A tryptophan sits in a loop of the target, a bacterial ABC-type quaternary amine transporter, among other aromatic and charged residues. The binder is an 82-residue helical miniprotein. All structures here are computed, and every gain or loss in binding is a model's prediction, not a measurement.

Target: MTPVALSLTDLSKSYGAFQAVDGVSLEVGEGEFHSLLGPSGCGKTTTLRCVAGLELPDSGSIDLAGTTVFGAGTAVPTERRDIGMVFQSYAIWPHLSVFENAAFPLRVSRERHSRAEIRRRVEEALAVVRLDGLESRRATQLSGGQQQRLALARALIRRPRLLLLDEPLSNLDARLRAQMRTELRQLQRRLGVTTLFVTHDQAEALSLSTHVSVMDGGKIVQRGAPRDIYERPASRFVADFVGVANFVDAEVSEPGTLSTPAGSISAPCDLPRGQRVTACFRPENVRVRDREPGLKGTVERVDFLGETLDCLIRLEGCGQTVTVRSHPAEGPQEGDVVFVEPVPERCAVLT

Starting binder: MSLREIVEEAIEKLHKKGKLSELEMFYLYSETQRAKNDEEIKREVLSFMANSGRFRELYKELRKKLSEEEVFEAFMSLGFDQ

Folding the sequences together gives this model.
């Protein structure tokens, strides 16, 4: 049983008529990397800001390591919450050196720190993020990835109980983003720092996180380990937002079997015969054959993506399409008549 | 007195009074950086500052010497020039 490092209970926040956060409850265990994932306006950033004390919730409670920081007549200000934060736009003071940026939290601390202690702690923090040797460099002379590393060192220099990351990779190009994801994961695992990470990018959430909470409309709509979110989406919204999914209108013909105008497929289902459902399955979890069983269709387009082919298949009798991901050496060709069979255990049935 | 100096003076004044924390300073700087090249985001940031509880005090302090347009420009000058 992992001790709880952060607990939100029925947290709500509105801005006029807009309810940005609507009854959010969440627990983050010590050492966990927990992501809030969702589209713009889903409440993820507002939730993070409430945890930081940068926004005051309308109701609910926030506990950090068993201590109430908001709720029951308590509202602990940001500076007393023992947190570090990395902002989307780096928030690096360009007129200050690398050393001066990293040292800033210690210099303005209510607790007094000697010049020697500050130097030692800055040197340690910069080494942790691989910026050692750059202390006198101007912050503006750093690459985007180095500036993110500096922001991280600054956030960690107080040795915070909780690290908050507000879309920290969103301003980086694709190659640097992938590199920084790997480095961030390794750093967090090594330090064991409890982390709450906000992103709209599902690849970041799936690859970095021990746990993911998917948000929509100010609410958490599904939470779990990354693999559970991806493989067992609870709704069409989650399936469509996290990864790529096919959605095929169907009707339950008998337990475990769904029928469409293009044919029948197997899927785990204990719904009554005749019920209309949506079959949901990922492109990589589909078999394509030149004969039954499966959903009959015609290959409309084949996209070569290097390691894979993405094949768009138009199902007969209904006009719906599915995407299938095939190995480049083994995929069908445009114009082929094929039968599409999702792997039954990887096909979700949504209502 | 430069726009940067006006902003820095206001921030320091409120920080010393415990009305603006270091994370709030970084947050404001982050939001103004994000808004630098987007007029819609710029207007959202200015509106948020004017109406947010803790940031409203900073906005009011700046408006003593600056127009609304100048408040944003003053923030954009904060720490920007080398």

Each round changes the incumbent, the best binder so far. The residues being changed are always the binder's, and those they contact are the target's.

## Round 1

The starting binder has no reliably modelled placement on the target. Do E8Q in helix 1 and F80L in helix 5 reduce its hold?

Prediction: No, the hold is about the same. The placement remains uncertain, and the incumbent stays.

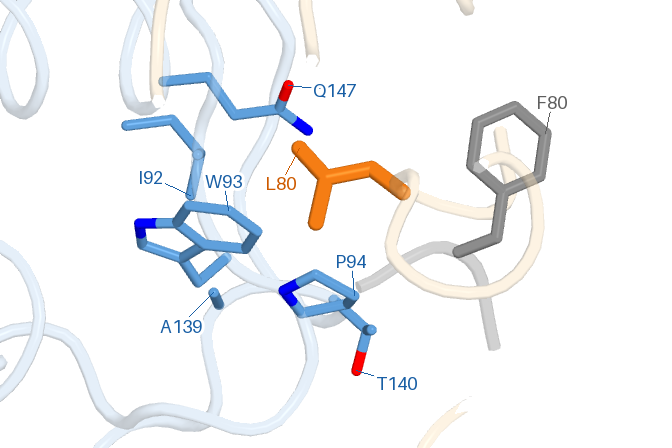
F80L near target I92, W93 and P94, the old binder overlaid on the new pose, with the old side chain gray, the new one orange and target residues blue. Throughout, dashed lines are the polar contacts of just the one model drawn; the text goes by what most predictions agree on, which may be fewer bonds.

## Round 2

Neither S30 in helix 2 nor D81 in a loop has a dependable partner. Could S30N and D81H cost the binder grip?

Prediction: No, the grip stays much as before. There is still no trustworthy interface, and neither change is kept.

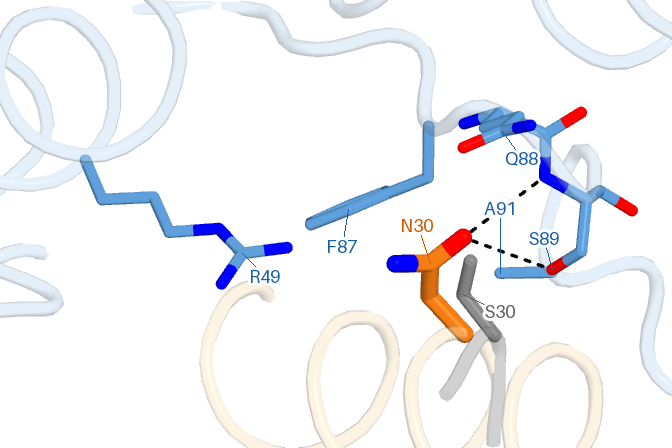
S30N near target F87, Q88 and S89.

## Round 3

L23 and F26, both in helix 2, also lack known contacts. If L23I and F26Y were the only differences, would binding remain the same?

Prediction: No, it would increase, and both are kept. A clear pose emerges, with I23 against target T78, I83 and F87, and Y26 among F87, A91, W93, F104 and R154. Tyrosine may suit this aromatic pocket with a polar edge, though the two changes share the credit.

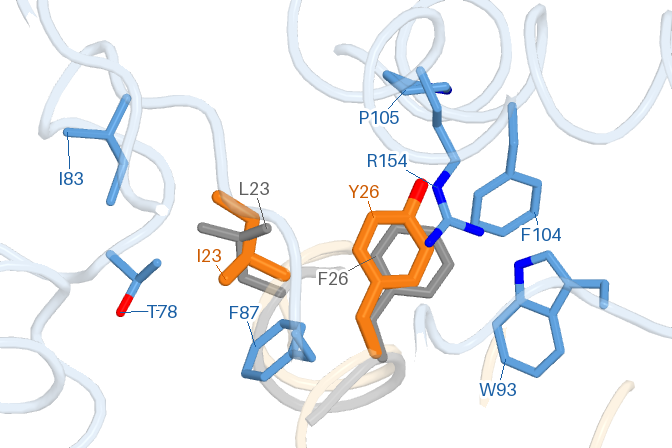
F26Y and L23I with target T78, I83, F87, W93, F104 and R154.

## Round 4

Loop residue S21 rests on target E79. In helix 2, E22 and E31 form salt bridges with R158 and R49, respectively, while S30 touches F87 and hydrogen-bonds to S89. Suppose S21H, E22Y, S30D and E31Q were introduced. What would happen?

Prediction: Binding would likely improve, and all four carry forward. H21 stays on E79, Y22 covers F104, P105 and V108, and Q31 only grazes R49. D30 adds hydrogen bonds to the Q88 and S89 backbone, and binder R34 bonds to Q88. These gains may outweigh both lost salt bridges and D30's nearness to the negative target D166.

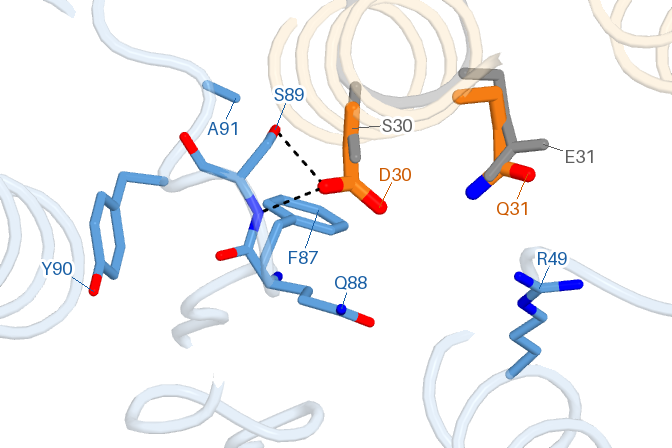
S30D and E31Q with target R49, F87, Q88 and S89.

## Round 5

E12 in helix 1 brushes target H95, I23 meets T78 and I83, Y26 fills the aromatic pocket, and Y27 lies against R49, L54 and F87. Do E12V, I23D, Y26E and Y27W reduce the hold?

Prediction: Yes, sharply, and the incumbent stands. The model can no longer place the binder with confidence. Putting carboxylates against largely nonpolar surfaces is a plausible cause.

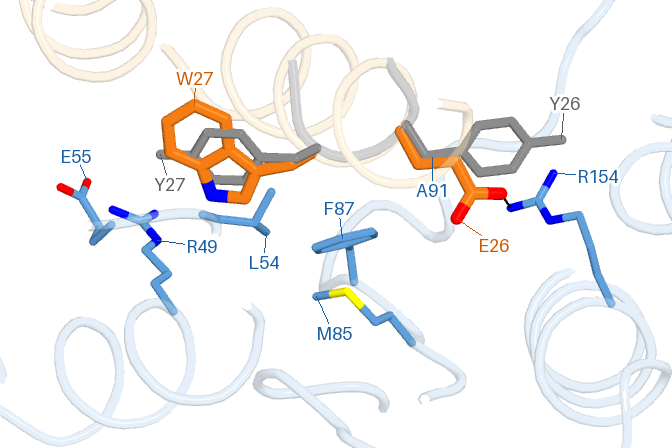
Y26E and Y27W near target R49, L54, F87 and R154.

## Round 6

Y22 covers target F104, P105 and V108, with Y26 in the neighbouring pocket. Could Y22E and Y26F cost grip?

Prediction: Yes, the grip loosens greatly, and both are dropped. E22 regains the R158 salt bridge and F26 keeps the tyrosine's neighbours, but the binder moves and D30 loses its bond to the Q88 backbone. The missing hydroxyl at 26 may matter, but this pair cannot establish that.

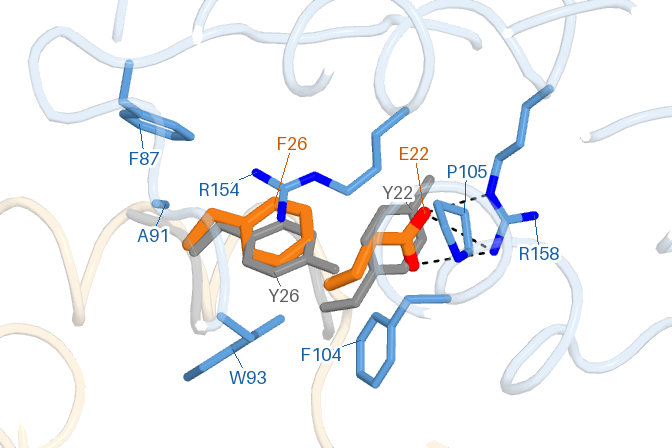
Y26F and Y22E with target F87, W93, F104, R154 and R158.

## Round 7

H21 leans on target E79, and Y26 reaches R154 at the pocket's edge. With H21S and Y26F as the only differences, would binding remain the same?

Prediction: No, it would decrease, so the incumbent stays. Both new residues keep the old partners, although binder H15 leaves target F104 and binder M25 leaves W93. Y26F is common to this loss and the last, which suggests that the hydroxyl helps.

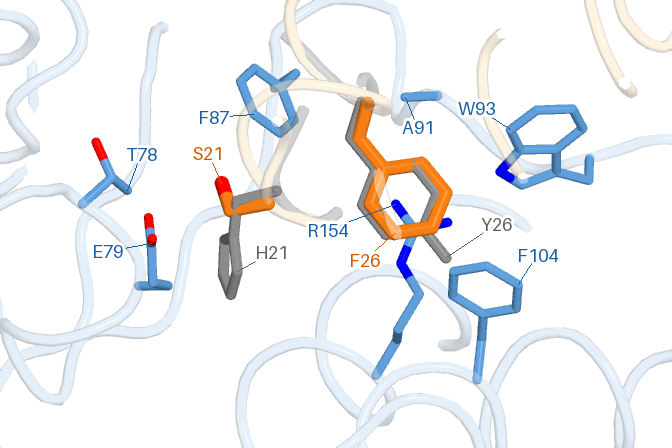
Y26F and H21S with target E79, F87, W93 and R154.

## Round 8

Y22 still covers target F104, P105 and V108. Loop residues G53 and D81, and E57 in helix 4, make no lasting contact. Suppose Y22E, G53Q, E57K and D81N were introduced. What would follow?

Prediction: Binding would likely improve greatly, and all four are kept. E22 retains those contacts and pairs with R158, while K57 and N81 stay off the interface. Q53 hydrogen-bonds to the A75 backbone, and binder N51 now engages target K13, Y15 and the L56 backbone. This second foothold may explain much of the gain. Y22E also featured in round 6, so it does not guarantee improvement.

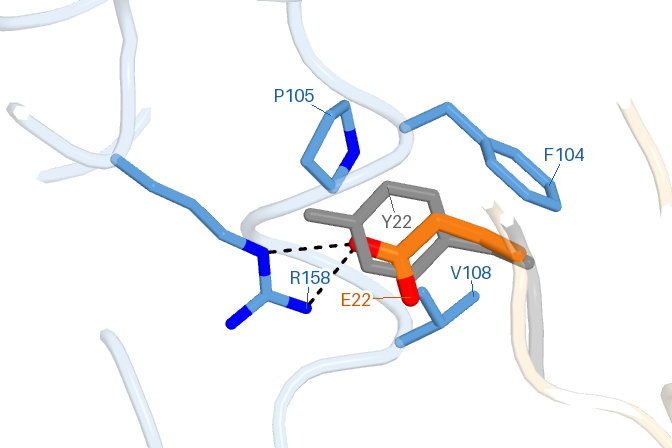
Y22E with target F104, P105, V108 and R158.

## Round 9

E12 skims target W93 and H95, E24 in helix 2 rests on L54, D30 bonds to the S89 side chain and backbone, and Q53 holds A75. Do E12K, E24S, D30E and Q53N reduce the hold?

Prediction: Yes, severely, and none is kept. The binder repositions, K12 and N53 find no stable partner, and S24 makes only glancing contact. E30 keeps the S89 side chain but loses its backbone. Side-chain length may be critical at 30 and 53, where the chemical groups are unchanged.

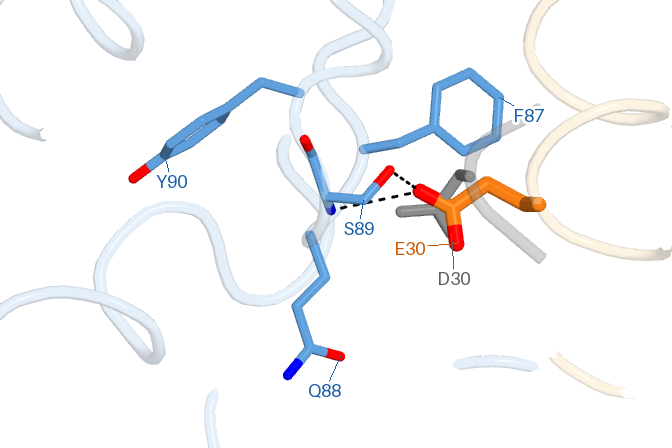
D30E with target F87, Q88 and S89.

## Round 10

E22 pairs with target R158, E24 touches L54, Y27 hydrogen-bonds to R49, and D30 holds S89. Could E22N, E24F, Y27K and D30N cost grip?

Prediction: Yes, the grip loosens drastically, and the incumbent stands. No dependable pose remains. Losing the salt bridge and putting a positive lysine where R49 was held could both contribute.

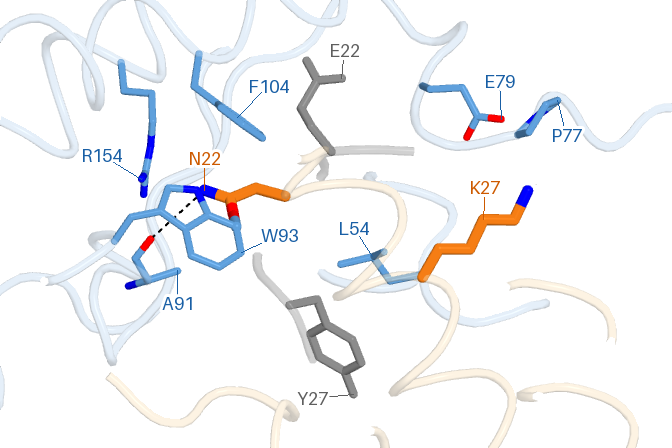
E22N and Y27K near target L54, E79, W93 and F104.

## Round 11

E22 bridges to target R158, while Y26, Y27 and D30 gather around F87. If E22A, Y26W, Y27W and D30P were the only differences, would binding remain the same?

Prediction: No, it would fall steeply, and all are discarded. The placement becomes uncertain. Proline may distort helix 2, and the tryptophans may crowd the site, but their effects cannot be separated.

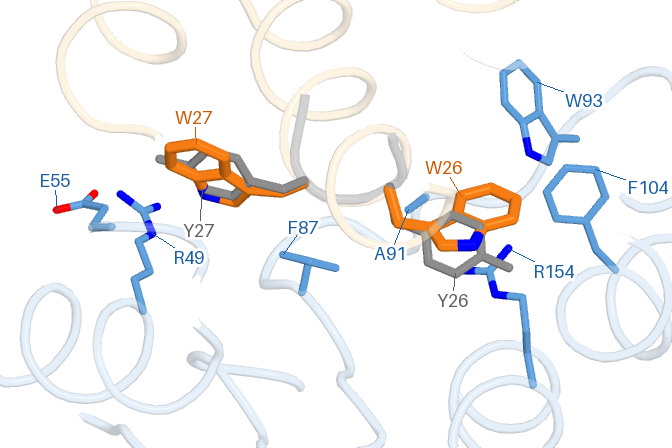
Y26W and Y27W near target R49, F87, W93 and F104.

## Round 12

H21 still touches target E79, and Y26 now contacts F87, F104 and R154. Suppose H21S and Y26F were introduced into this newer incumbent. What would happen?

Prediction: Binding would probably weaken a great deal, so neither is kept. S21 and F26 preserve those contacts and F26 adds W93, but binder N51 loses its hydrogen bond to target K13. As in round 7, local contacts do not explain the drop.

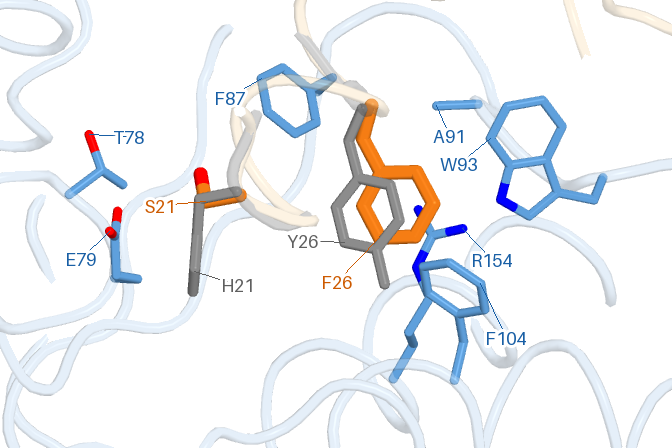
Y26F and H21S with target E79, F87, F104 and R154.

## Round 13

Q31 grazes target R49, F48 in helix 3 grazes target L54, and R56 in helix 4 grazes target L56. Binder loop residue R54 forms a salt bridge with E79. Do Q31S, F48H, R54P and R56L reduce the hold?

Prediction: Yes, heavily, and the incumbent stays. The new side chains touch the target faintly at most. The E79 bridge disappears, as does binder N51's backbone bond to target L56, so proline may be unsettling the second foothold.

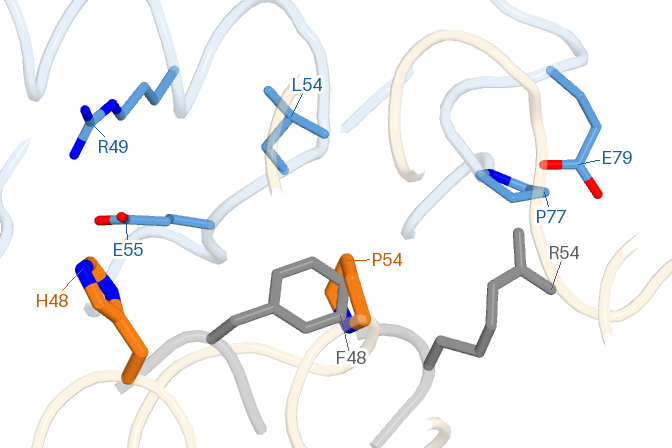
F48H and R54P with target R49, L54, E55 and E79.

## Round 14

In helix 2, E24 meets target L54, M25 lies against W93 and F104, Q31 brushes R49, and R34 hydrogen-bonds to Q88 despite the like charge of R49 nearby. Could E24M, M25F, Q31F and R34Q cost grip?

Prediction: Yes, much of it, and none is kept. The model finds no convincing placement. Added bulk or the loss of R34's bond may be responsible.

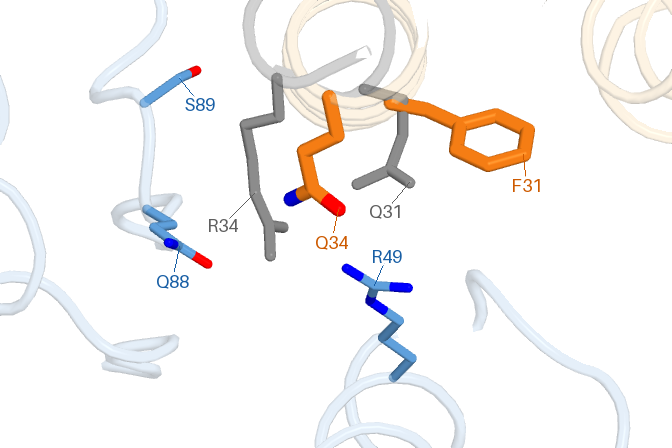
R34Q and Q31F near target R49, Q88 and S89.

## What the target wants

The best design comes from round 8 and carries the changes of rounds 3, 4 and 8. It is predicted to bind far better than the start, with a confidently modelled interface.

Final binder: MSLREIVEEAIEKLHKKGKLHEIEMYYLYDQTQRAKNDEEIKREVLSFMANSQRFRKLYKELRKKLSEEEVFEAFMSLGFNQ

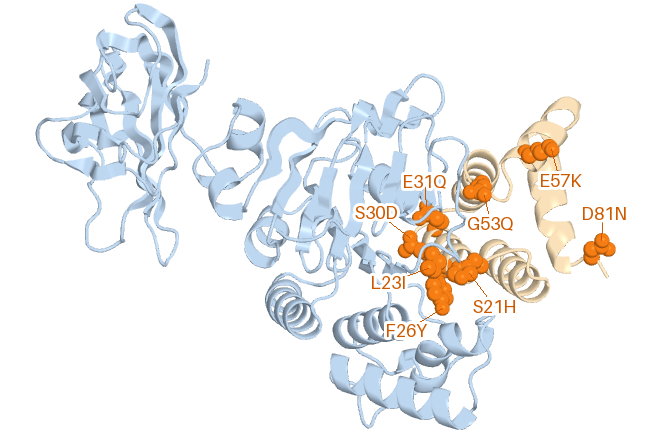
The final complex, with the target pale blue, the binder pale orange and side chains that differ from the start as orange spheres.

The predictions favor an interface built on binder helix 2, with tyrosines at 26 and 27 against target F87, the first also reaching F104 and R154 and the second bonding to R49. Nonpolar side chains suit position 23, against T78 and I83, and position 25, against W93 and F104. Glutamate at 22 pairs with R158, a short aspartate at 30 holds S89, and arginine at 34 bonds to Q88.

They also favor a second, polar foothold: binder N51 on target K13 and L56, Q53 on the A75 backbone, and R54 paired with E79.

Variants with charges at 23, 26 or 27, tryptophan at 26 or 27, phenylalanine at 26, a longer acid at 30, a shorter amide at 53, or proline at 30 or 54 are all predicted to bind less well. Every change came with others, so these are features to avoid on shared evidence only.